Interviewer: The target is the bacterial killer suppression protein HigA: MDVNFKSKKLKKVCESMKELQKNFGRQCARKIARRLEVLVSADNLEHVPHTPPERCHQLTQDKDELFAVDVEKQWRIIFIPDHNPIPRKKDGGIDKEKITSIVITDICEDYHR

The starting antibody Fv, with heavy (HC) and light (LC) chains each numbered sequentially, is: VH: QVQLVQSGAEVKKPGSSVKVSCKASGYTNTSSTIHWVRQAPGQGLEWMGWIKLNNDRDQYNEKFKGRVTITADKSTSTAYMELSSLRSEDTAVYYCARRYSGYYYWGQGTTVTVSS VL: DIQMTQSPSSLSASVGDRVTITCKASQNYYFSAAWYQQKPGKAPKSLISSGNKLRSGVPSRFSGSGSGTDFTLTISSLQPEDFATYFCQQRLFTDYTFGQGTKVEIK

Predicted structure:
């Protein structure tokens, strides 16, 4: 998929393994890099694995159609579809097969899974 | 599948401008990013910039900033690249490309010859 | 920006030869390199993308490997249709650079 970033700061951090390690530590940075490559390589959002280690899933807390992939136990990469309008099925659910562009909004720790 | 069809070859004089078109056909995808890459005779590939069809976000190679303008018309799924103040070293094949499934799909190329 | 340097710039080989082309990044590049084949007068064709994945329809004699700064394209048994110029590419999201190319010629 096409992968962009919400902020220039986040983009700069993700463009360098050195900056990833500085911000997240060596082990977490390697996993973040692997997840980012999966997102870049996927044809569409349906092809991002919903099984471990990625566990791609839609977040239920926000109507802005937030999605996450797992990095490690408490860390996730948060993103949204970069489509206007966002493709939807007849039932109103997001049509993940038609999502080919995303924006990463955050890489954050979650204390509850 | 998406096919990219470019405008025809052009011969230009130094100091003039050229505008190359790239029409995406097949699957309608206005969220596509269109890249422009050129190749001078006997030379490698040089990335010029990209534009996103759905929201007009763009990025340019700093080498071409100020001379290149990349635009899009999402109603026709067409991207345009205009290069101004042409020089003989701008003689090249100009390609548009779209990323799909982790791979680039390239237009047929547009030959631009700059000669007096 | 990450620069990609290919070696060799050209090589001569015979049908059936094992061919190895290398690409070196100027700094740590944590994605896999992408690889392209270009025949004279034609647009480049993608061979290998992120994760060293072969494009559908690309023969299994092509393989990509490497990480960090050193990346390799291997053709295990060169065929007549493989005489072309090969490019590596780095694609760190929106930043793109190509290697200068490696021309594979018939001996």
């Amino acid at each position: 998929m096409d992968v962009n970033f919400k902020s220039k700061k986040l983009k700069k951090v993700c463009e360098s393994m050195k900056e990833l390690q500085k911000n997240f530590g060596r082990q977490c940075a390697r996993k973040i890099a692997r997840r980012l490559e999966v997102l870049v390589s996927a044809d569409n959002l349906e092809h991002v694995p919903h099984t471990p280690p990625e566990r791609c899933h839609q977040l239920t807390q926000d109507k802005d159609e937030l999605f996450a992939v797992d990095v490690e136990k408490q860390w996730r990469i948060i993103f949204i579809p970069d489509h206007n309008p966002i493709p939807r099925k007849k039932d109103g659910g997001i049509d993940k097969e038609k999502i080919t562009s995303i924006v990463i909004t955050d890489i954050c720790e979650d204390y509850h899974r | 599948q998406v096919q990219l069809v470019q405008s025809g070859a052009e011969v230009k004089k130094p100091g003039s401008s050229v505008k190359v078109s790239c029409k995406a056909s097949g699957y309608t995808n206005t969220s596509s990013t269109i890249h422009w890459v050129r190749q001078a005779p006997g030379q490698g590939l040089e990335w010029m910039g990209w534009i996103k069809l759905n929201n007009d976000r763009d990025q340019y190679n700093e080498k071409f900033k100020g001379r290149v303008t990349i635009t899009a018309d999402k109603s026709t799924s067409t991207a345009y690249m205009e290069l101004s103040s042409l020089r003989s070293e701008d003689t090249a094949v100009y390609y548009c490309a779209r990323r799909y499934s982790g791979y680039y799909y390239w237009g047929q190329g547009t030959t631009v010859t700059v000669s007096s | 920006d990450i620069q990609m340097t290919q070696s060799p710039s050209s090589l001569s080989a015979s049908v059936g030869d094992r061919v190895t082309i290398t690409c070196k990044a100027s700094q740590n590049y944590y994605f896999s390199a992408a690889w392209y084949q270009q025949k004279p007068g034609k647009a480049p064709k993608s061979l290998i993308s992120s994760g060293n994945k072969l494009r559908s329809g690309v023969p299994s004699r092509f393989s990509g490997s490497g990480s960090g700064t050193d990346f390799t394209l291997t053709i295990s048994s060169l065929q007549p249709e493989d005489f072309a110029t090969y490019f590596c590419q780095q694609r760190l999201f929106t930043d793109y650079t190509f290697g200068q190319g490696t021309k594979v010629e018939i001996k």

Designer: Every structure and outcome here is predicted, not measured.

Interviewer: HC T33 hydrogen-bonds to target D2, and the LC G51 backbone to target E37. What is the expected outcome of HC T33N with LC G51A?

Designer: Probably unchanged binding. HC N33 bonds to D2 through its backbone, LC A51 only grazes E37, and HC K52 loses its D2 salt bridge. The starting design remains our reference.

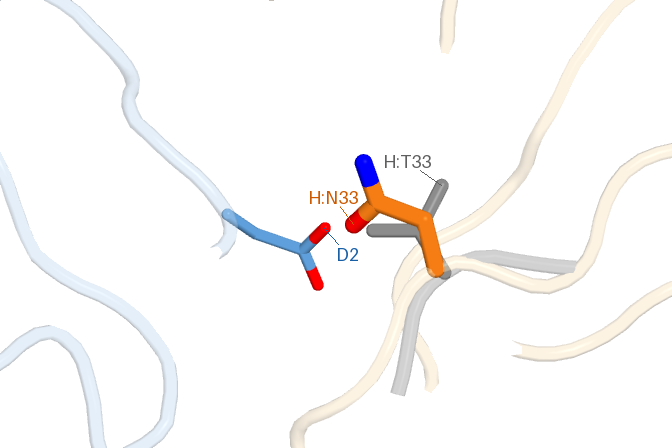
HC T33N beside target D2, with the old side chain gray, the new orange and target residues blue. Here and below, any dashes link polar atoms that lie close in one sampled model; the discussion ignores those that don't recur across predictions.

Interviewer: HC N54 bonds to the target's D82 backbone, while LC D95 sits near the like-charged target E15. Do HC N54G and LC D95T damage the interface?

Designer: No, binding likely holds. Both new residues make only faint contact, so reduced repulsion may offset the lost bond. Neither is kept.

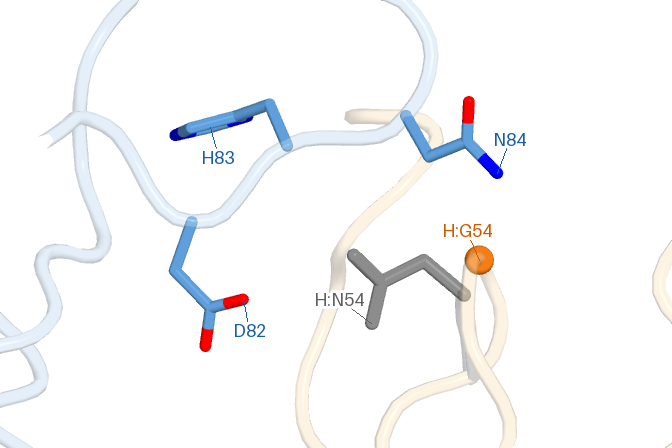
HC N54G with target D82, H83 and N84.

Interviewer: HC R57 salt-bridges target D82, HC S101 bonds to target D43, and LC Y30 bonds to the target's C14 backbone while resting against M17, L20 and A33. Can I order HC R57K, HC S101L and LC Y30F without losing binding?

Designer: Yes, binding should hold steady. Those polar links disappear, suggesting they are dispensable here, while HC L101 still meets D43 and LC F30 meets A33. The reference stays.

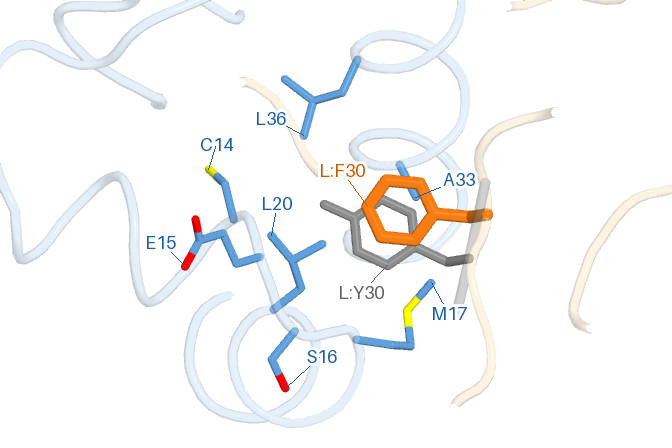
LC Y30F with target C14, M17, L20 and A33.

Interviewer: LC S50 brushes target E37, V40 and S41, and LC T94 bonds to target K11. What should LC S50F with LC T94V do?

Designer: Probably little to binding, so neither is kept. LC F50 skims S41, and LC V94 lies against target N4, perhaps compensating for the K11 bond.

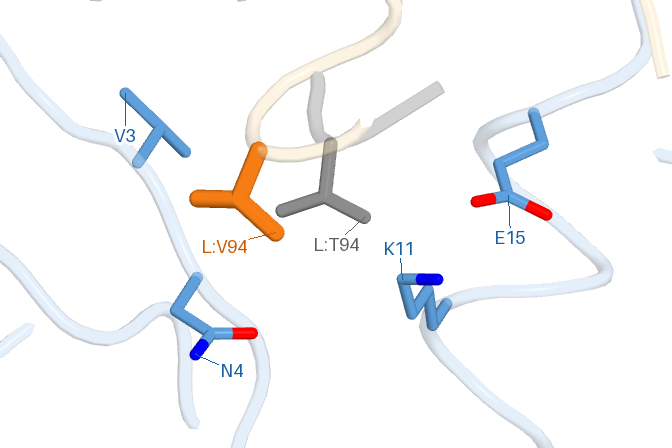
LC T94V with target N4 and K11.

Interviewer: HC S31 bonds to target H83, HC Y104 has no lasting contact, and LC F31 covers target L36, E37 and V40. Do HC S31T, HC Y104K and LC F31M harm the interface?

Designer: No, they likely benefit binding, and this variant becomes the reference. HC T31 gives up H83, HC K104 stays clear, and LC M31 covers the same helical patch. HC Y100 gains contact with target D43, and LC N28 with target M17. Flexible methionine may fit the helix better, but no single mutation can take the credit.

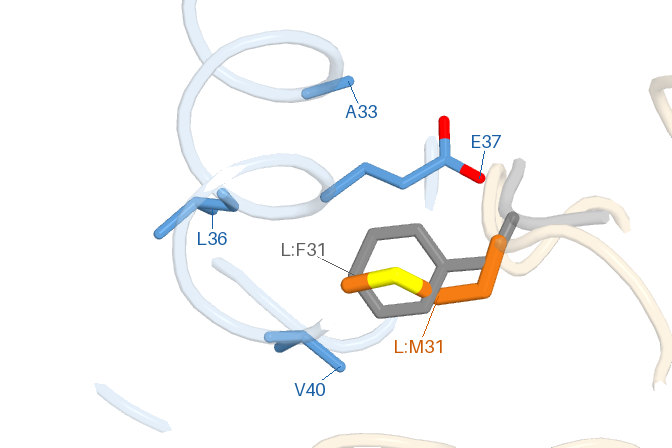
LC F31M with target L36, E37 and V40.

Interviewer: HC Y100 now leans on target D43, and LC Y96 grazes target D2. Can I safely order HC Y100L with LC Y96P?

Designer: No, binding likely drops, so the reference stands. HC L100 still meets D43, but LC P96 makes no stable contact, and LC R91 loses its links to target M1 and D2. Proline may distort that loop, or leucine may replace the ring poorly.

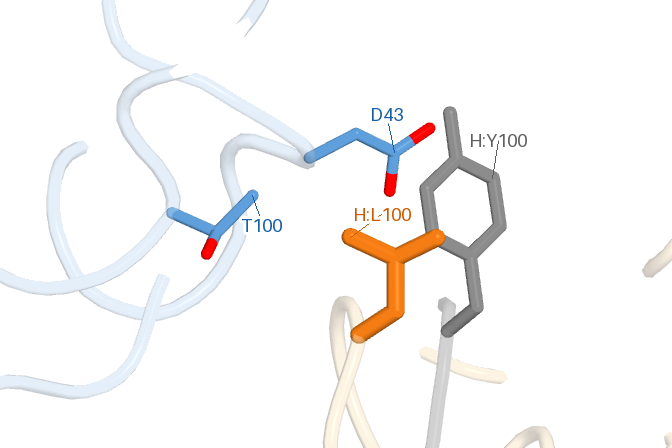
HC Y100L with target D43 and T100.

Interviewer: HC Y100 and HC S101 engage target D43, while LC F93 nestles among target V3, F5, C14, L36 and V40. What do you expect from HC Y100N, HC S101G and LC F93I?

Designer: Probably diminished binding, so none is kept. HC N100 still touches D43, HC G101 loses the hydrogen bond to it, and LC I93 no longer reaches C14. Isoleucine may underfill this hydrophobic pocket, though the effects cannot be separated.

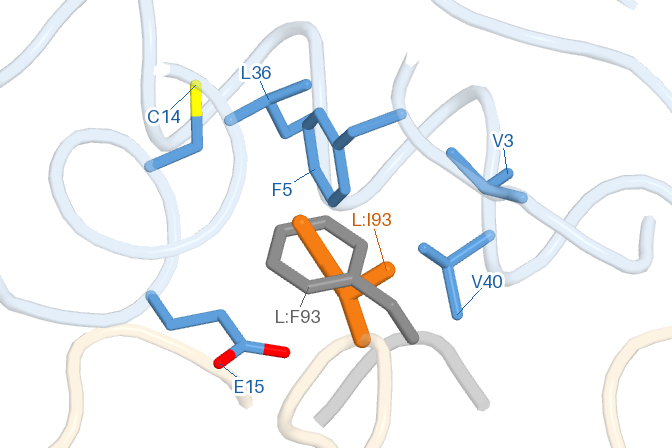
LC F93I with target V3, F5, C14, L36 and V40.

Interviewer: HC K52 salt-bridges target D2 and contacts target T100 and S101, while HC S101 bonds to target D43. Does HC K52N with HC S101G damage the interface?

Designer: No, binding likely improves, making this the reference. Both new residues hardly touch the target, but hydrogen bonds appear from the HC T30 backbone to target T100, HC Y100 to target N44, and LC S50 to target S41. Smaller side chains may let neighboring loops settle better.

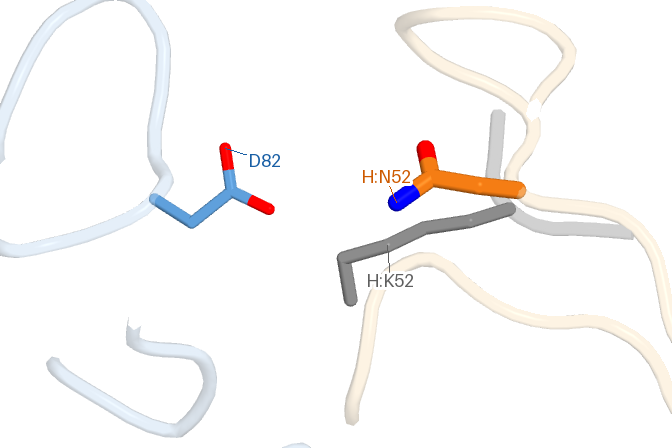
HC K52N near target D82, with the old binder laid onto the new pose.

Interviewer: HC T30 has that new bond, LC Y30 contacts target C14, M17, L20, A33 and L36, and LC L92 meets target E15. Can I order HC T30N, LC Y30M and LC L92I without worry?

Designer: Yes, binding should hold, though the reference stays. The bonds to target T100 and C14 go, but LC M30 covers much of the same surface and LC I92 retains E15, which may suffice.

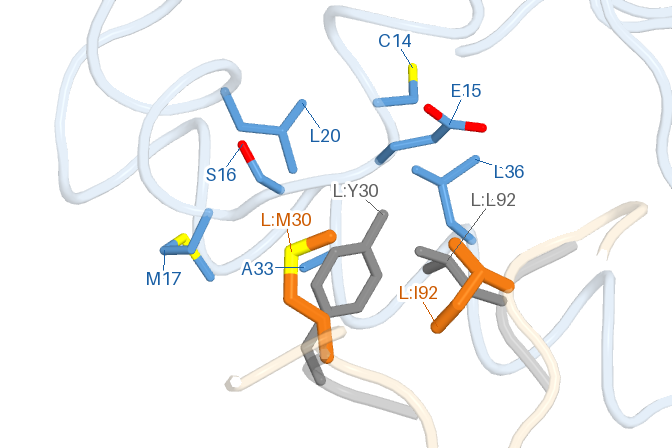
LC Y30M and LC L92I with target E15, M17, L20 and A33.

Interviewer: HC R57 salt-bridges target D82, HC R99 salt-bridges target D2, and LC R91 bonds to the target's M1 backbone and touches V40. What is expected of HC R57Y, HC R99P and LC R91F?

Designer: Probably weaker binding, so they are dropped. None of the replacements preserves those contacts. Removing positive charges from an interface with acidic partners plausibly explains the loss.

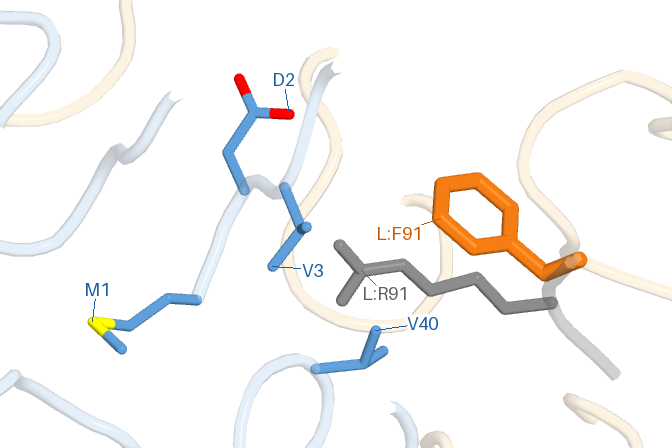
LC R91F with target M1, D2 and V40.

Interviewer: HC T33 bonds to target D2, LC Y30 bonds to target C14, and LC R55 salt-bridges target D43. Do HC T33R, LC Y30W and LC R55N hurt?

Designer: No, binding likely holds. HC R33 engages D2 and the target's V3 backbone, and LC W30 preserves the C14 bond, perhaps balancing the lost bridge. The reference is unchanged.

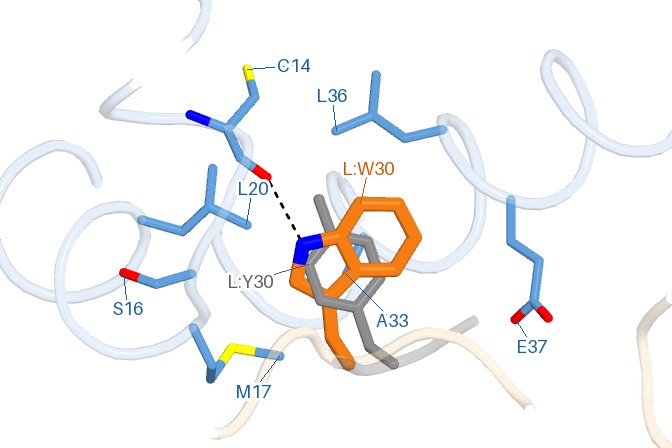
LC Y30W with target C14, M17, A33 and L36.

Interviewer: HC Y100 contacts target D43, N44 and T100, whereas HC G102 has no stable partner. Can I order HC Y100N with HC G102A and keep my binding?

Designer: No, binding likely drops, and neither is kept. HC N100 merely brushes D43, HC A102 stays unengaged, and LC R55 loses its D43 bridge. Asparagine may lack the ring's reach, although alanine could also strain the loop.

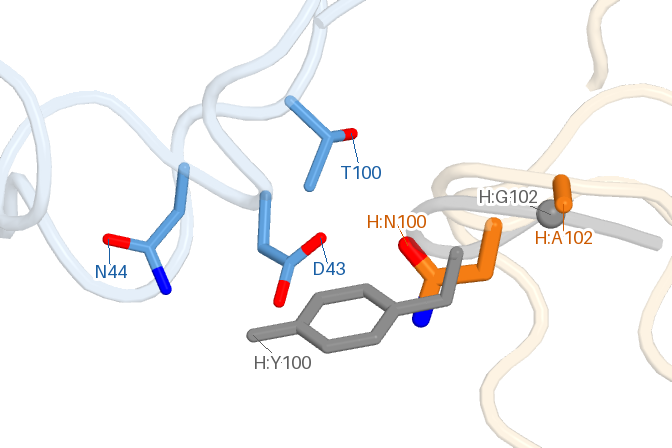
HC Y100N and HC G102A with target D43, N44 and T100.

Interviewer: HC G101 grazes target D43, while LC L92 and LC D95 adjoin target E15. What should follow from HC G101F, LC L92Q and LC D95P?

Designer: Probably much weaker binding, so the reference stands. The binder shifts: HC F101 engages D43, LC Q92 moves to target V40, LC P95 has no partner, and HC Y100 loses target N44 and T100. Added bulk or proline's rigidity may force the move.

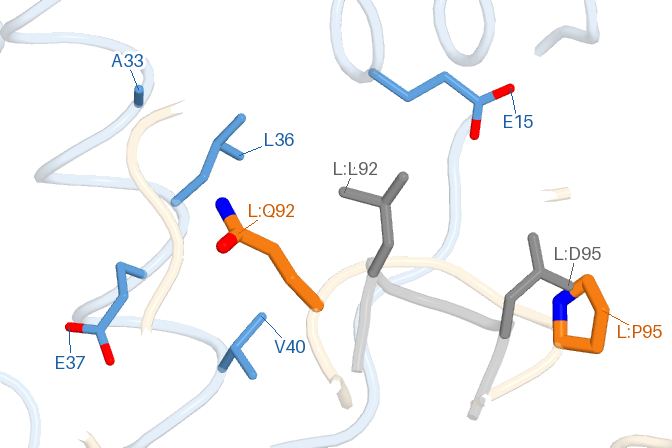
LC L92Q and LC D95P with target E15 and V40.

Interviewer: HC R99 pairs with target D2, and HC Y100 spans target D43, N44 and T100. Do HC R99F and HC Y100G damage the interface?

Designer: Yes, binding likely suffers greatly, and both are dropped. Only glancing contacts with D2 and D43 remain at these positions, and the binder repositions. The charge and ring together appear to anchor this loop.

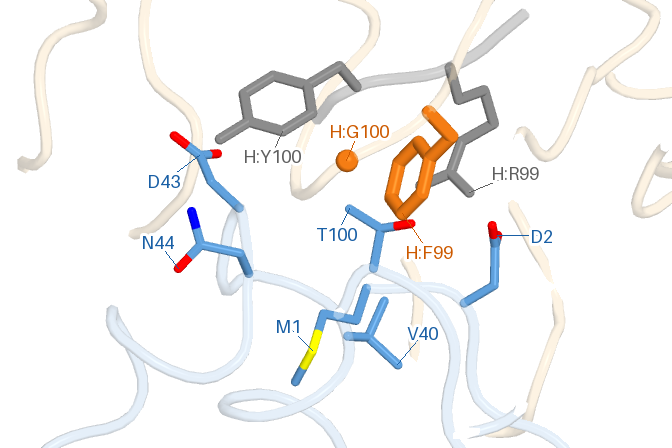
HC R99F and HC Y100G with target D2, D43, N44 and T100.

Interviewer: HC T33 bonds to target D2, LC T94 bonds to target K11, and LC D95 lies near target E15. Is it safe to order HC T33L, LC T94S and LC D95F?

Designer: No, binding likely falls, so the reference stays. HC L33 touches D2 without bonding, LC S94 switches to E15, and LC F95 finds no partner. A greasy side chain against aspartate may contribute.

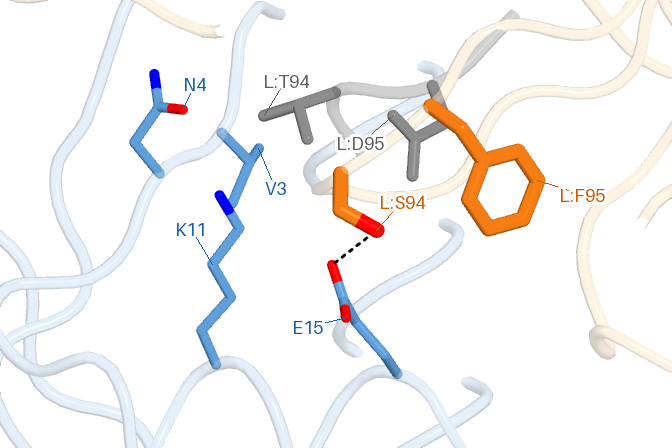
LC T94S and LC D95F with target K11 and E15.

Interviewer: LC Y30 bonds to target C14, and LC S32 holds target E37 through backbone and side chain. What is the expected outcome of LC Y30L with LC S32K?

Designer: Probably unchanged binding, and neither is kept. Both make only light contact, but LC Y29 takes over the C14 bond, possibly compensating.

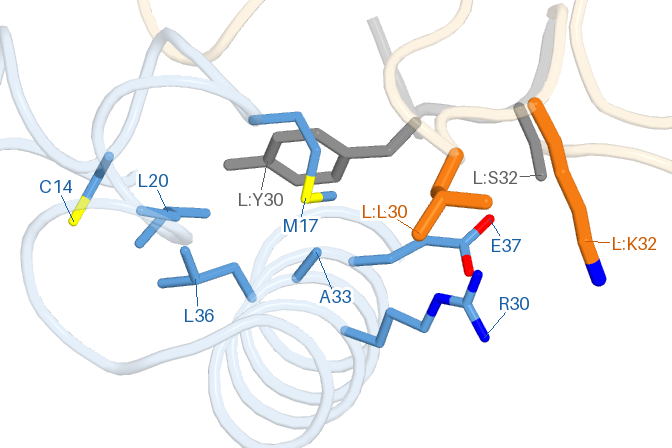
LC Y30L and LC S32K with target C14, A33 and E37.

Interviewer: Which design comes out best?

Designer: The one carrying HC S31T, HC K52N, HC S101G, HC Y104K and LC F31M, predicted to be far better than the start, with a confidently modelled interface: VH: QVQLVQSGAEVKKPGSSVKVSCKASGYTNTTSTIHWVRQAPGQGLEWMGWINLNNDRDQYNEKFKGRVTITADKSTSTAYMELSSLRSEDTAVYYCARRYGGYKYWGQGTTVTVSS VL: DIQMTQSPSSLSASVGDRVTITCKASQNYYMSAAWYQQKPGKAPKSLISSGNKLRSGVPSRFSGSGSGTDFTLTISSLQPEDFATYFCQQRLFTDYTFGQGTKVEIK

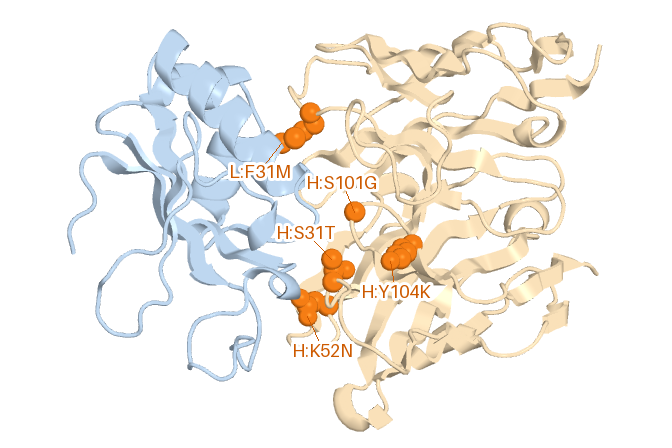
The final complex, with the target pale blue, the binder pale orange and changed side chains as orange spheres.

Interviewer: What does this target want from a binder?

Designer: The predictions favor arginine at HC 99 and a hydrogen-bonding residue at HC 33 for target D2, plus tyrosine at HC 100 across target D43, N44 and T100. They also favor phenylalanine at LC 93 in the hydrophobic pocket, methionine at LC 31 against target L36 and V40, and arginine at LC 91 for the target's M1 backbone. Smaller residues at HC 52 and HC 101 work well together, and LC 30 accepts varied hydrophobic side chains.

They argue against shrinking HC Y100, removing the interface arginines together, or putting proline in either chain's third binding loop. Because the mutations all come in groups, each single-position preference remains an inference.